The target is a Bacteroidota protein of the polyketide cyclase / dehydrase and lipid transport family.

Target sequence: MAKPLEIVSKITKNNCMDSQLYAFVSDFRNFAAMVPEEHRDKAQFSEHSVTIQVMQSIQVSLQIIEEEPYKLIKLGSEQSKEFCIWIQLKQVAPYDTRIRITLHAEIPMMAKMFAKGKLQTFVDGFADALAQIPVYAFQGNNLN

Starting nanobody, numbered sequentially along the chain: EVQLVESGGGLVQAGGSLRLSCVASGITVGSAFMAWYRQPPGNERDWVATIWDDKEHYADSVKGRFTVSRDNAKNTLYLQMNSLEPEDTATYYCWDKRNAIWGQGTLVTVSS

Computed backbone of the complex, before any changes:
Amino acid sequence: MAKPLEIVSKITKNNCMDSQLYAFVSDFRNFAAMVPEEHRDKAQFSEHSVTIQVMQSIQVSLQIIEEEPYKLIKLGSEQSKEFCIWIQLKQVAPYDTRIRITLHAEIPMMAKMFAKGKLQTFVDGFADALAQIPVYAFQGNNLN
Amino acid sequence: EVQLVESGGGLVQAGGSLRLSCVASGITVGSAFMAWYRQPPGNERDWVATIWDDKEHYADSVKGRFTVSRDNAKNTLYLQMNSLEPEDTATYYCWDKRNAIWGQGTLVTVSS
């Protein structure tokens, strides 16, 4: 059995507090506006879950399975461990929160070779998107 | 005011069982995203289990031995812990995501 494919994003930065970024990313409905228009019909979001059309006949459904407040949100499939995604946040100073995305895919070797580059682009793009969330997008989050 | 109060901890021998309770006020347990965590002595707090919308997820270290559940009439979240091991020794906390509120914790000690 081949080892799971592991893809780790570059580290990016948002000039916010970890509590602000965590509140944003822990409600997946906030991601709907971040999906490029040409891809919006390929992803559906709920408060704690997402369904993504990866290929014409392949759909991945993930849900939040674990959280460490302000530090970590882990997504996974309830039925299998085919895909797991970690959104890791680390505040290193006031208004300086670092971001890293890790993805594990337990998929057949042929699919792994096909998907690796696309998955790397995805996790790096995800990390970039989180880094680019503007301050006004954090207003209205309920972190009381 | 939202409050969570854990109870049911204690001393138990390895292989034994305990059921922890988390009584909530100020929220409706049946519709909440809630979780159990534990903090072993001298260590960081670790995730144990999550329950939301009747979906349950478990840390690998407890899967098959622990069961999270709730009783909506009593507004209470439960953690049934079976086949306890010394490594399960910790203070156990319940957590309500929406309000970011923790309980005070209940200590579980598992002896050899």

All structures and effects described here come from computation, not from experimental measurement.

The binder's K97, in CDR3, forms a salt bridge with target E67 and hydrogen bonds with H48 and the backbone of S26, lying against all three. Is the K97→H variant predicted to outperform the parent, the best design so far, at binding? No, it underperforms badly, and no reliable complex emerges. Histidine is shorter and mostly neutral, so it probably cannot replace lysine's charged tip.

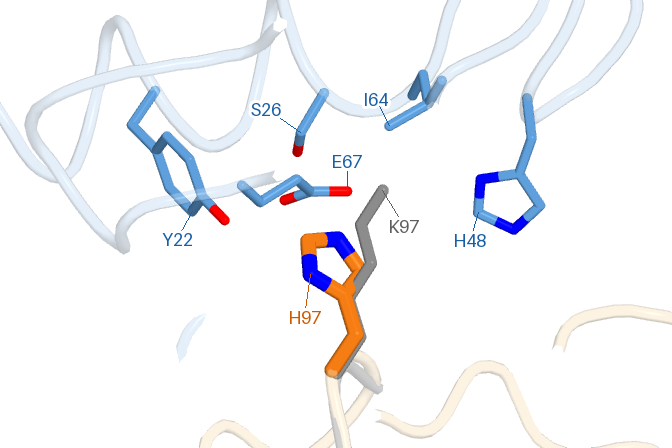
K97→H near target S26, H48 and E67, with the old side chain gray, the new one orange and target residues blue. Throughout, dashed lines are the polar contacts of just the one model drawn; the discussion ignores those that don't recur across predictions.

In the binder's CDR2, T50 hydrogen-bonds to the backbone of target I65. Is predicted binding better after T50→V, or not? It is far worse, with no dependable binding position. Valine keeps threonine's shape but lacks its hydroxyl, which likely leaves the edge of this target strand without a partner.

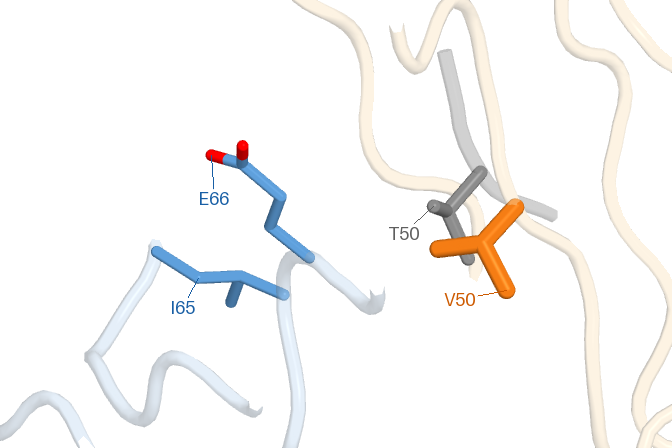
T50→V beside target I65 and E66.

The binder's W52, also in CDR2, rests against target H48. Does W52→Q make a better, worse or equivalent binder in the model? A much worse one, whose placement is uncertain. A flexible, polar glutamine presumably cannot cover the histidine as tryptophan's broad ring does.

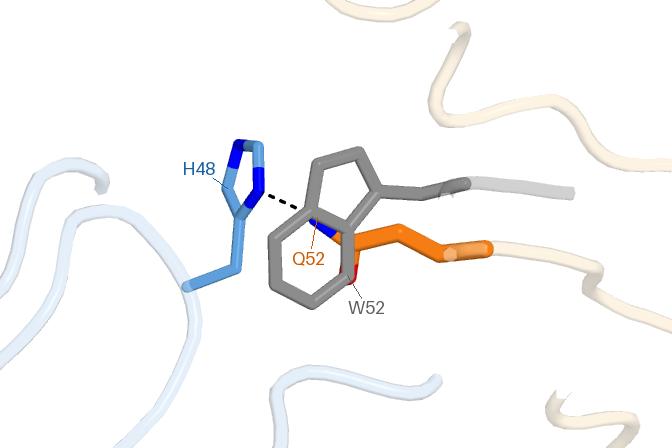
W52→Q beside target H48.

Suppose T50→S were present, changing the binder residue that bonds to the backbone of target I65. Would the nanobody be expected to become a poorer binder? Yes, far poorer, with no convincing complex. Serine retains a hydroxyl, so that group alone is not enough. Taken with valine, this suggests that threonine's methyl is needed too, perhaps to fill space and orient the hydrogen bond.

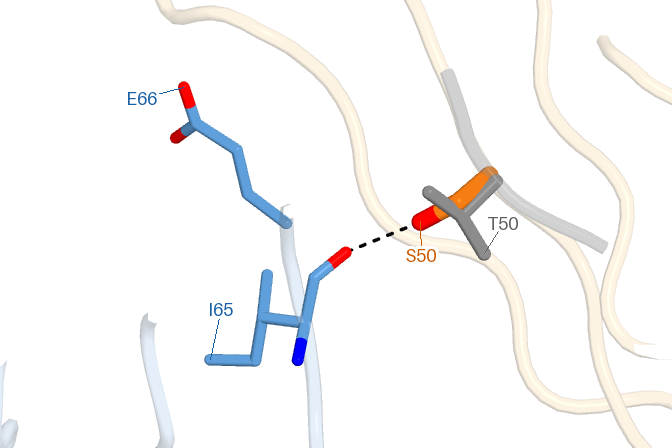
T50→S beside target I65 and E66.

The binder's F33, in CDR1, sits against target H48 and I64. Is the F33→L variant predicted to bind less or more avidly than the parent? Much less avidly, and its position on the target is unresolved. Leucine is still hydrophobic, so the site seems to need the size or flat face of the ring.

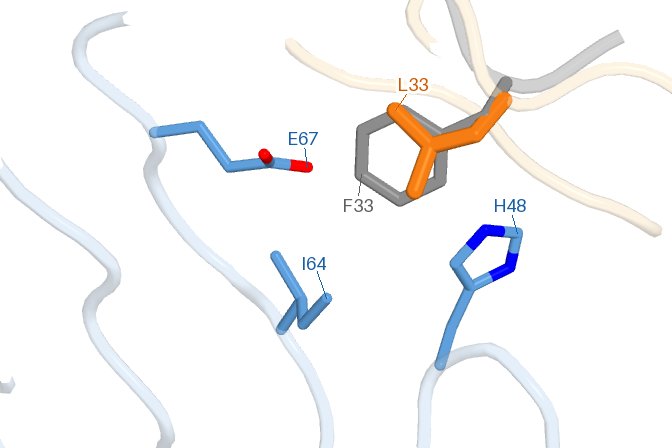
F33→L among target H48, I64 and E67.

The binder's H57, in CDR2, hydrogen-bonds to target Q63 and touches Q63, I65 and E78. After H57→Y, does the modelled nanobody bind more or less avidly? More avidly, it seems, and this variant becomes the parent. Y57 contacts only I65, but the binder's W52 gains a hydrogen bond to the backbone of target I64, and its K55 now meets target Q63. The larger ring may suit the nonpolar isoleucine and let the loop settle along the strand, outweighing the lost bond.

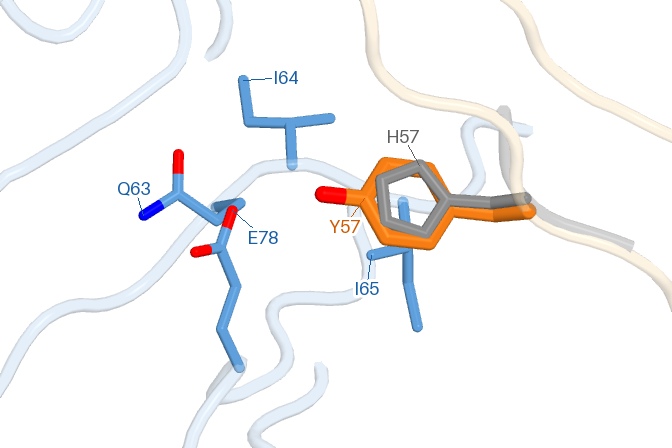
H57→Y near target Q63, I64, I65 and E78.

The binder's D54, in the same loop, has no lasting contact with the target. Is the D54→S variant expected to outperform the parent at binding? Yes, it outperforms, and S54 is carried forward with Y57. Serine makes no lasting contact either, so the contacts do not explain the gain. Removing a negative charge may help against this glutamate-rich surface, or the loop's shape may benefit.

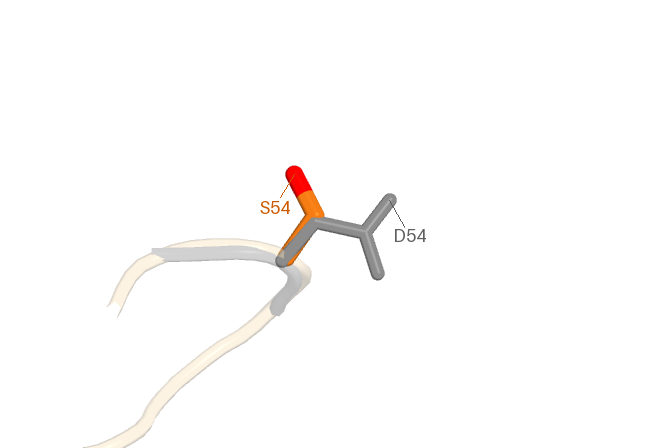
D54→S, with no target residue close enough to be drawn.

The binder's K97 pairs with target E67 and bonds to S26 and H48. Is computed binding better after K97→Q, or not? It is much worse, and the model finds no trustworthy arrangement. Glutamine can donate hydrogen bonds but cannot form a salt bridge, so a polar group alone appears insufficient.

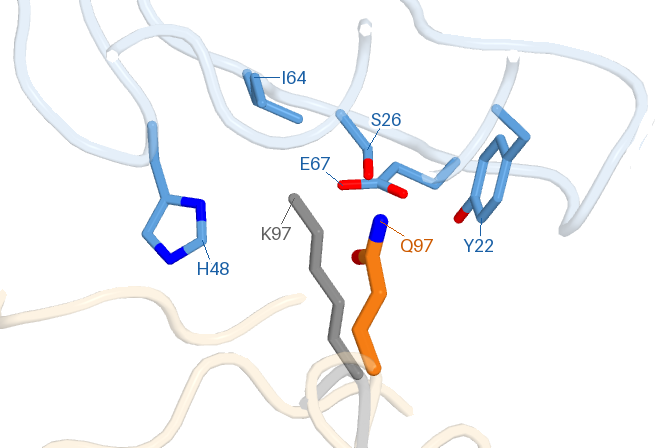
K97→Q near target S26, H48 and E67.

In the parent carrying S54 and Y57, F33 still contacts target H48 and I64. Is F33→L now predicted to give a better, worse or equivalent binder? A far worse binder, again without a reliable complex. The gains in CDR2 apparently do not make up for losing the ring.

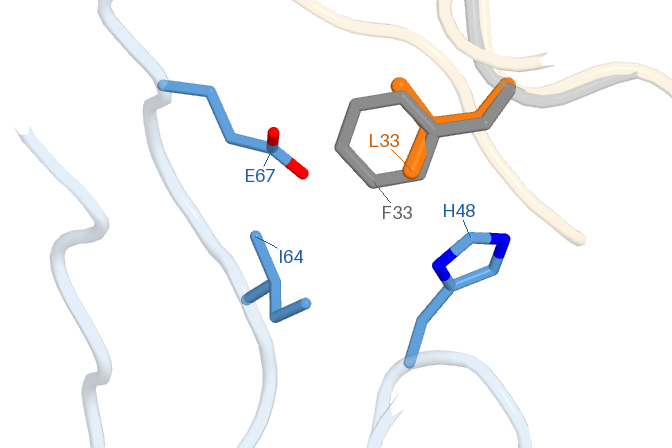
F33→L near target H48, I64 and E67.

The binder's R98, in CDR3, only grazes target E47. Suppose R98→G were present: would the model show a poorer binder? Yes, a much poorer one, with no settled position. So faint a contact does not explain the loss. Arginine may contribute through longer-range attraction to the target or by supporting the loop that presents K97.

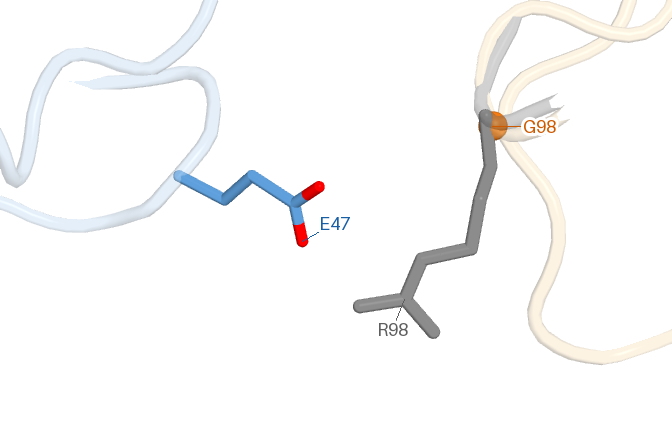
R98→G near target E47.

The binder's T50 retains its hydrogen bond to the backbone of target I65. Is a T50→S variant of the present parent expected to bind less or more avidly? Far less avidly, with no credible complex. Serine fails in both backgrounds, which strengthens the inference that threonine's branched shape matters alongside its hydroxyl.

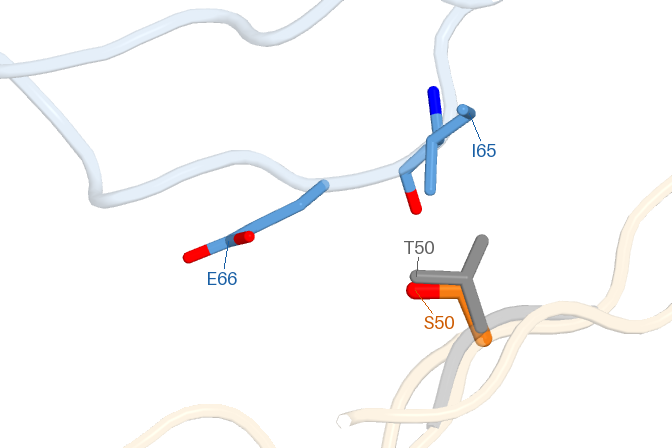
T50→S next to target I65 and E66.

After R98→E, at the binder position that brushes target E47, is binding predicted to be more or less avid? Much less avid, it seems, and the nanobody cannot be placed with confidence. The new glutamate could repel E47, but glycine also fails, so losing arginine may be the main problem.

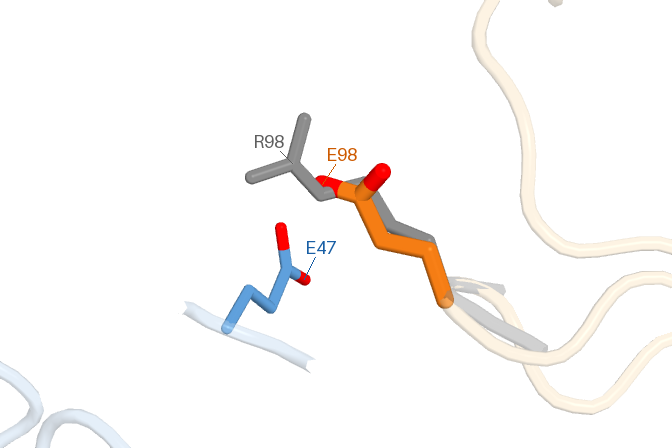
R98→E near target E47.

The binder's K97 reaches target S26, H48 and the acidic E67. Does the K97→R variant outperform the parent in modelled binding? No, it falls far short and yields no dependable complex. Arginine preserves the charge, so geometry probably matters as well: its wide, flat end may not fit where lysine's compact amine serves three partners.

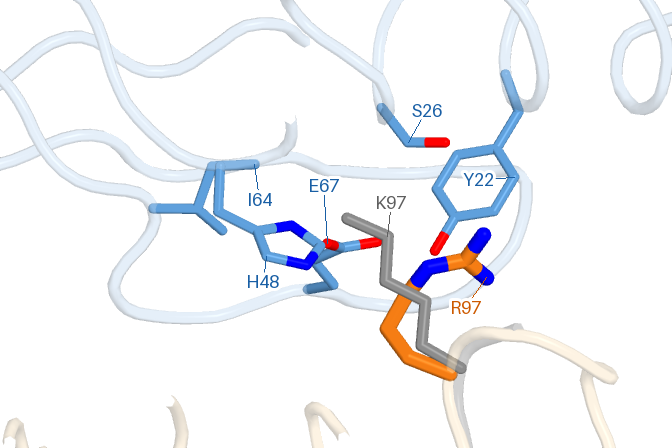
K97→R near target S26, H48 and E67.

The binder's F33 lies against target H48 and I64. Is predicted binding better after F33→G, or not? It is far worse, with no well-defined binding position. Removing the side chain likely leaves a gap over these residues and may loosen CDR1.

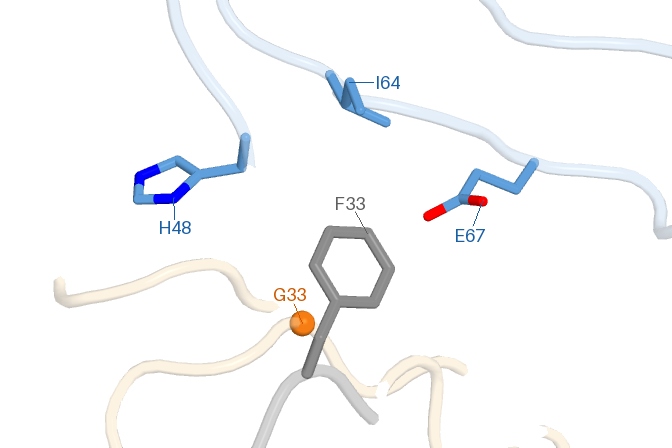
F33→G among target H48, I64 and E67.

The binder's Y57 leans on target I65. Does Y57→K give a better, worse or equivalent binder by prediction? A much worse binder, for which no convincing complex appears. Both histidine and tyrosine support a complex, so a ring against I65 seems more useful here than a flexible, charged chain, even with target E78 nearby.

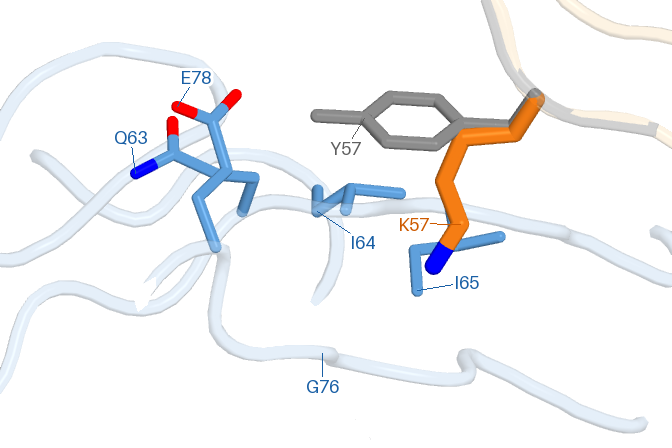
Y57→K near target Q63, I65 and E78.

Suppose R98→Y replaced the binder's arginine that skims target E47. Would a poorer binder be expected? Yes, far poorer, and its placement is unreliable. Bulk evidently does not substitute for arginine. Glycine, glutamate and tyrosine all remove the positive charge, a plausible common cause that the contacts cannot confirm.

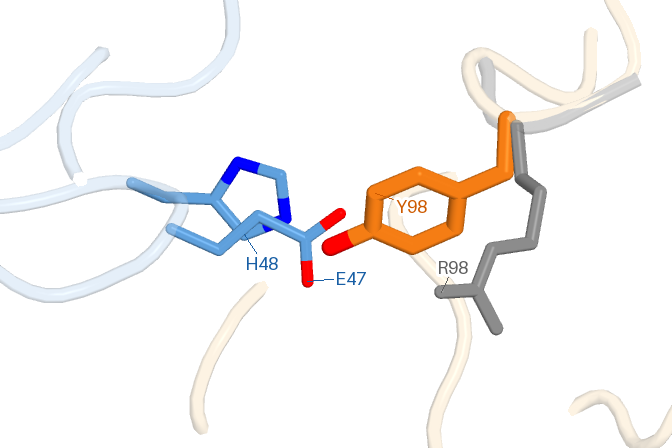
R98→Y near target E47 and H48.

The binder's K55, in CDR2, now touches target Q63 and forms a salt bridge with E78. Is the K55→R variant computed to bind less or more avidly than the parent? More avidly, so it becomes the new parent. R55 keeps both interactions, and the binder's W52 gains contact with target Q63. Arginine's broader charged group may engage E78 more favorably and draw the loop closer.

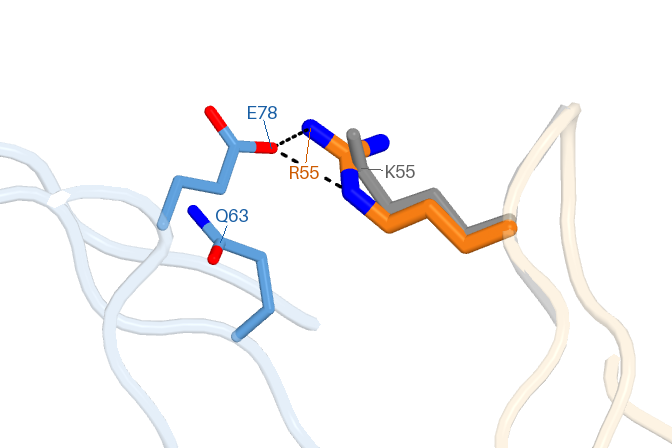
K55→R beside target Q63 and E78.

In this parent, F33 contacts target E67 as well as H48 and I64. After F33→T, does the modelled nanobody bind more or less avidly? Far less avidly, it seems, with no trustworthy complex. Like leucine and glycine, threonine is smaller and lacks a ring, so it probably cannot span these residues.

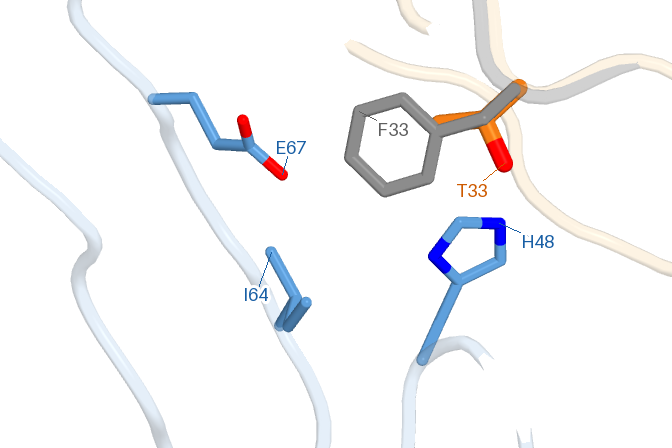
F33→T among target H48, I64 and E67.

The best design overall carries D54→S + K55→R + H57→Y, all in CDR2. It is predicted to bind far better than the starting nanobody, through a confidently modelled interface.

Final sequence: EVQLVESGGGLVQAGGSLRLSCVASGITVGSAFMAWYRQPPGNERDWVATIWDSREYYADSVKGRFTVSRDNAKNTLYLQMNSLEPEDTATYYCWDKRNAIWGQGTLVTVSS

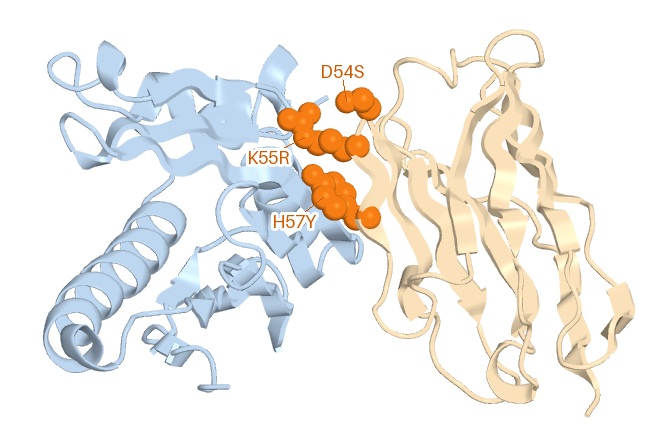
The whole final complex, with the target pale blue, the binder pale orange and side chains that differ from the start as orange spheres.

The predictions favor a binder that follows the target strand from Q63 to E67 while covering H48. The binder's W52, T50 and Y37 hydrogen-bond to the backbone of target I64, I65 and E67, respectively. Position 50 appears to need both the hydroxyl and the methyl of threonine, and position 97 needs lysine to reach target S26, H48 and E67. Large aromatic side chains are preferred at 33 and 52, against target H48, and at 57, against I65. The binder's W47, W95 and W102 add contact with target I65 to E67 and P69, although they, like Y37, remain untested.

Around this core, the predictions favor arginine at 55 opposite target E78, serine over aspartate at 54, and keeping R98 despite its minimal contact. They argue against removing the rings at 33, 52 or 57, or the positive charges in CDR3. Even conservative-looking mutations such as T50→S, F33→L and K97→R are best avoided.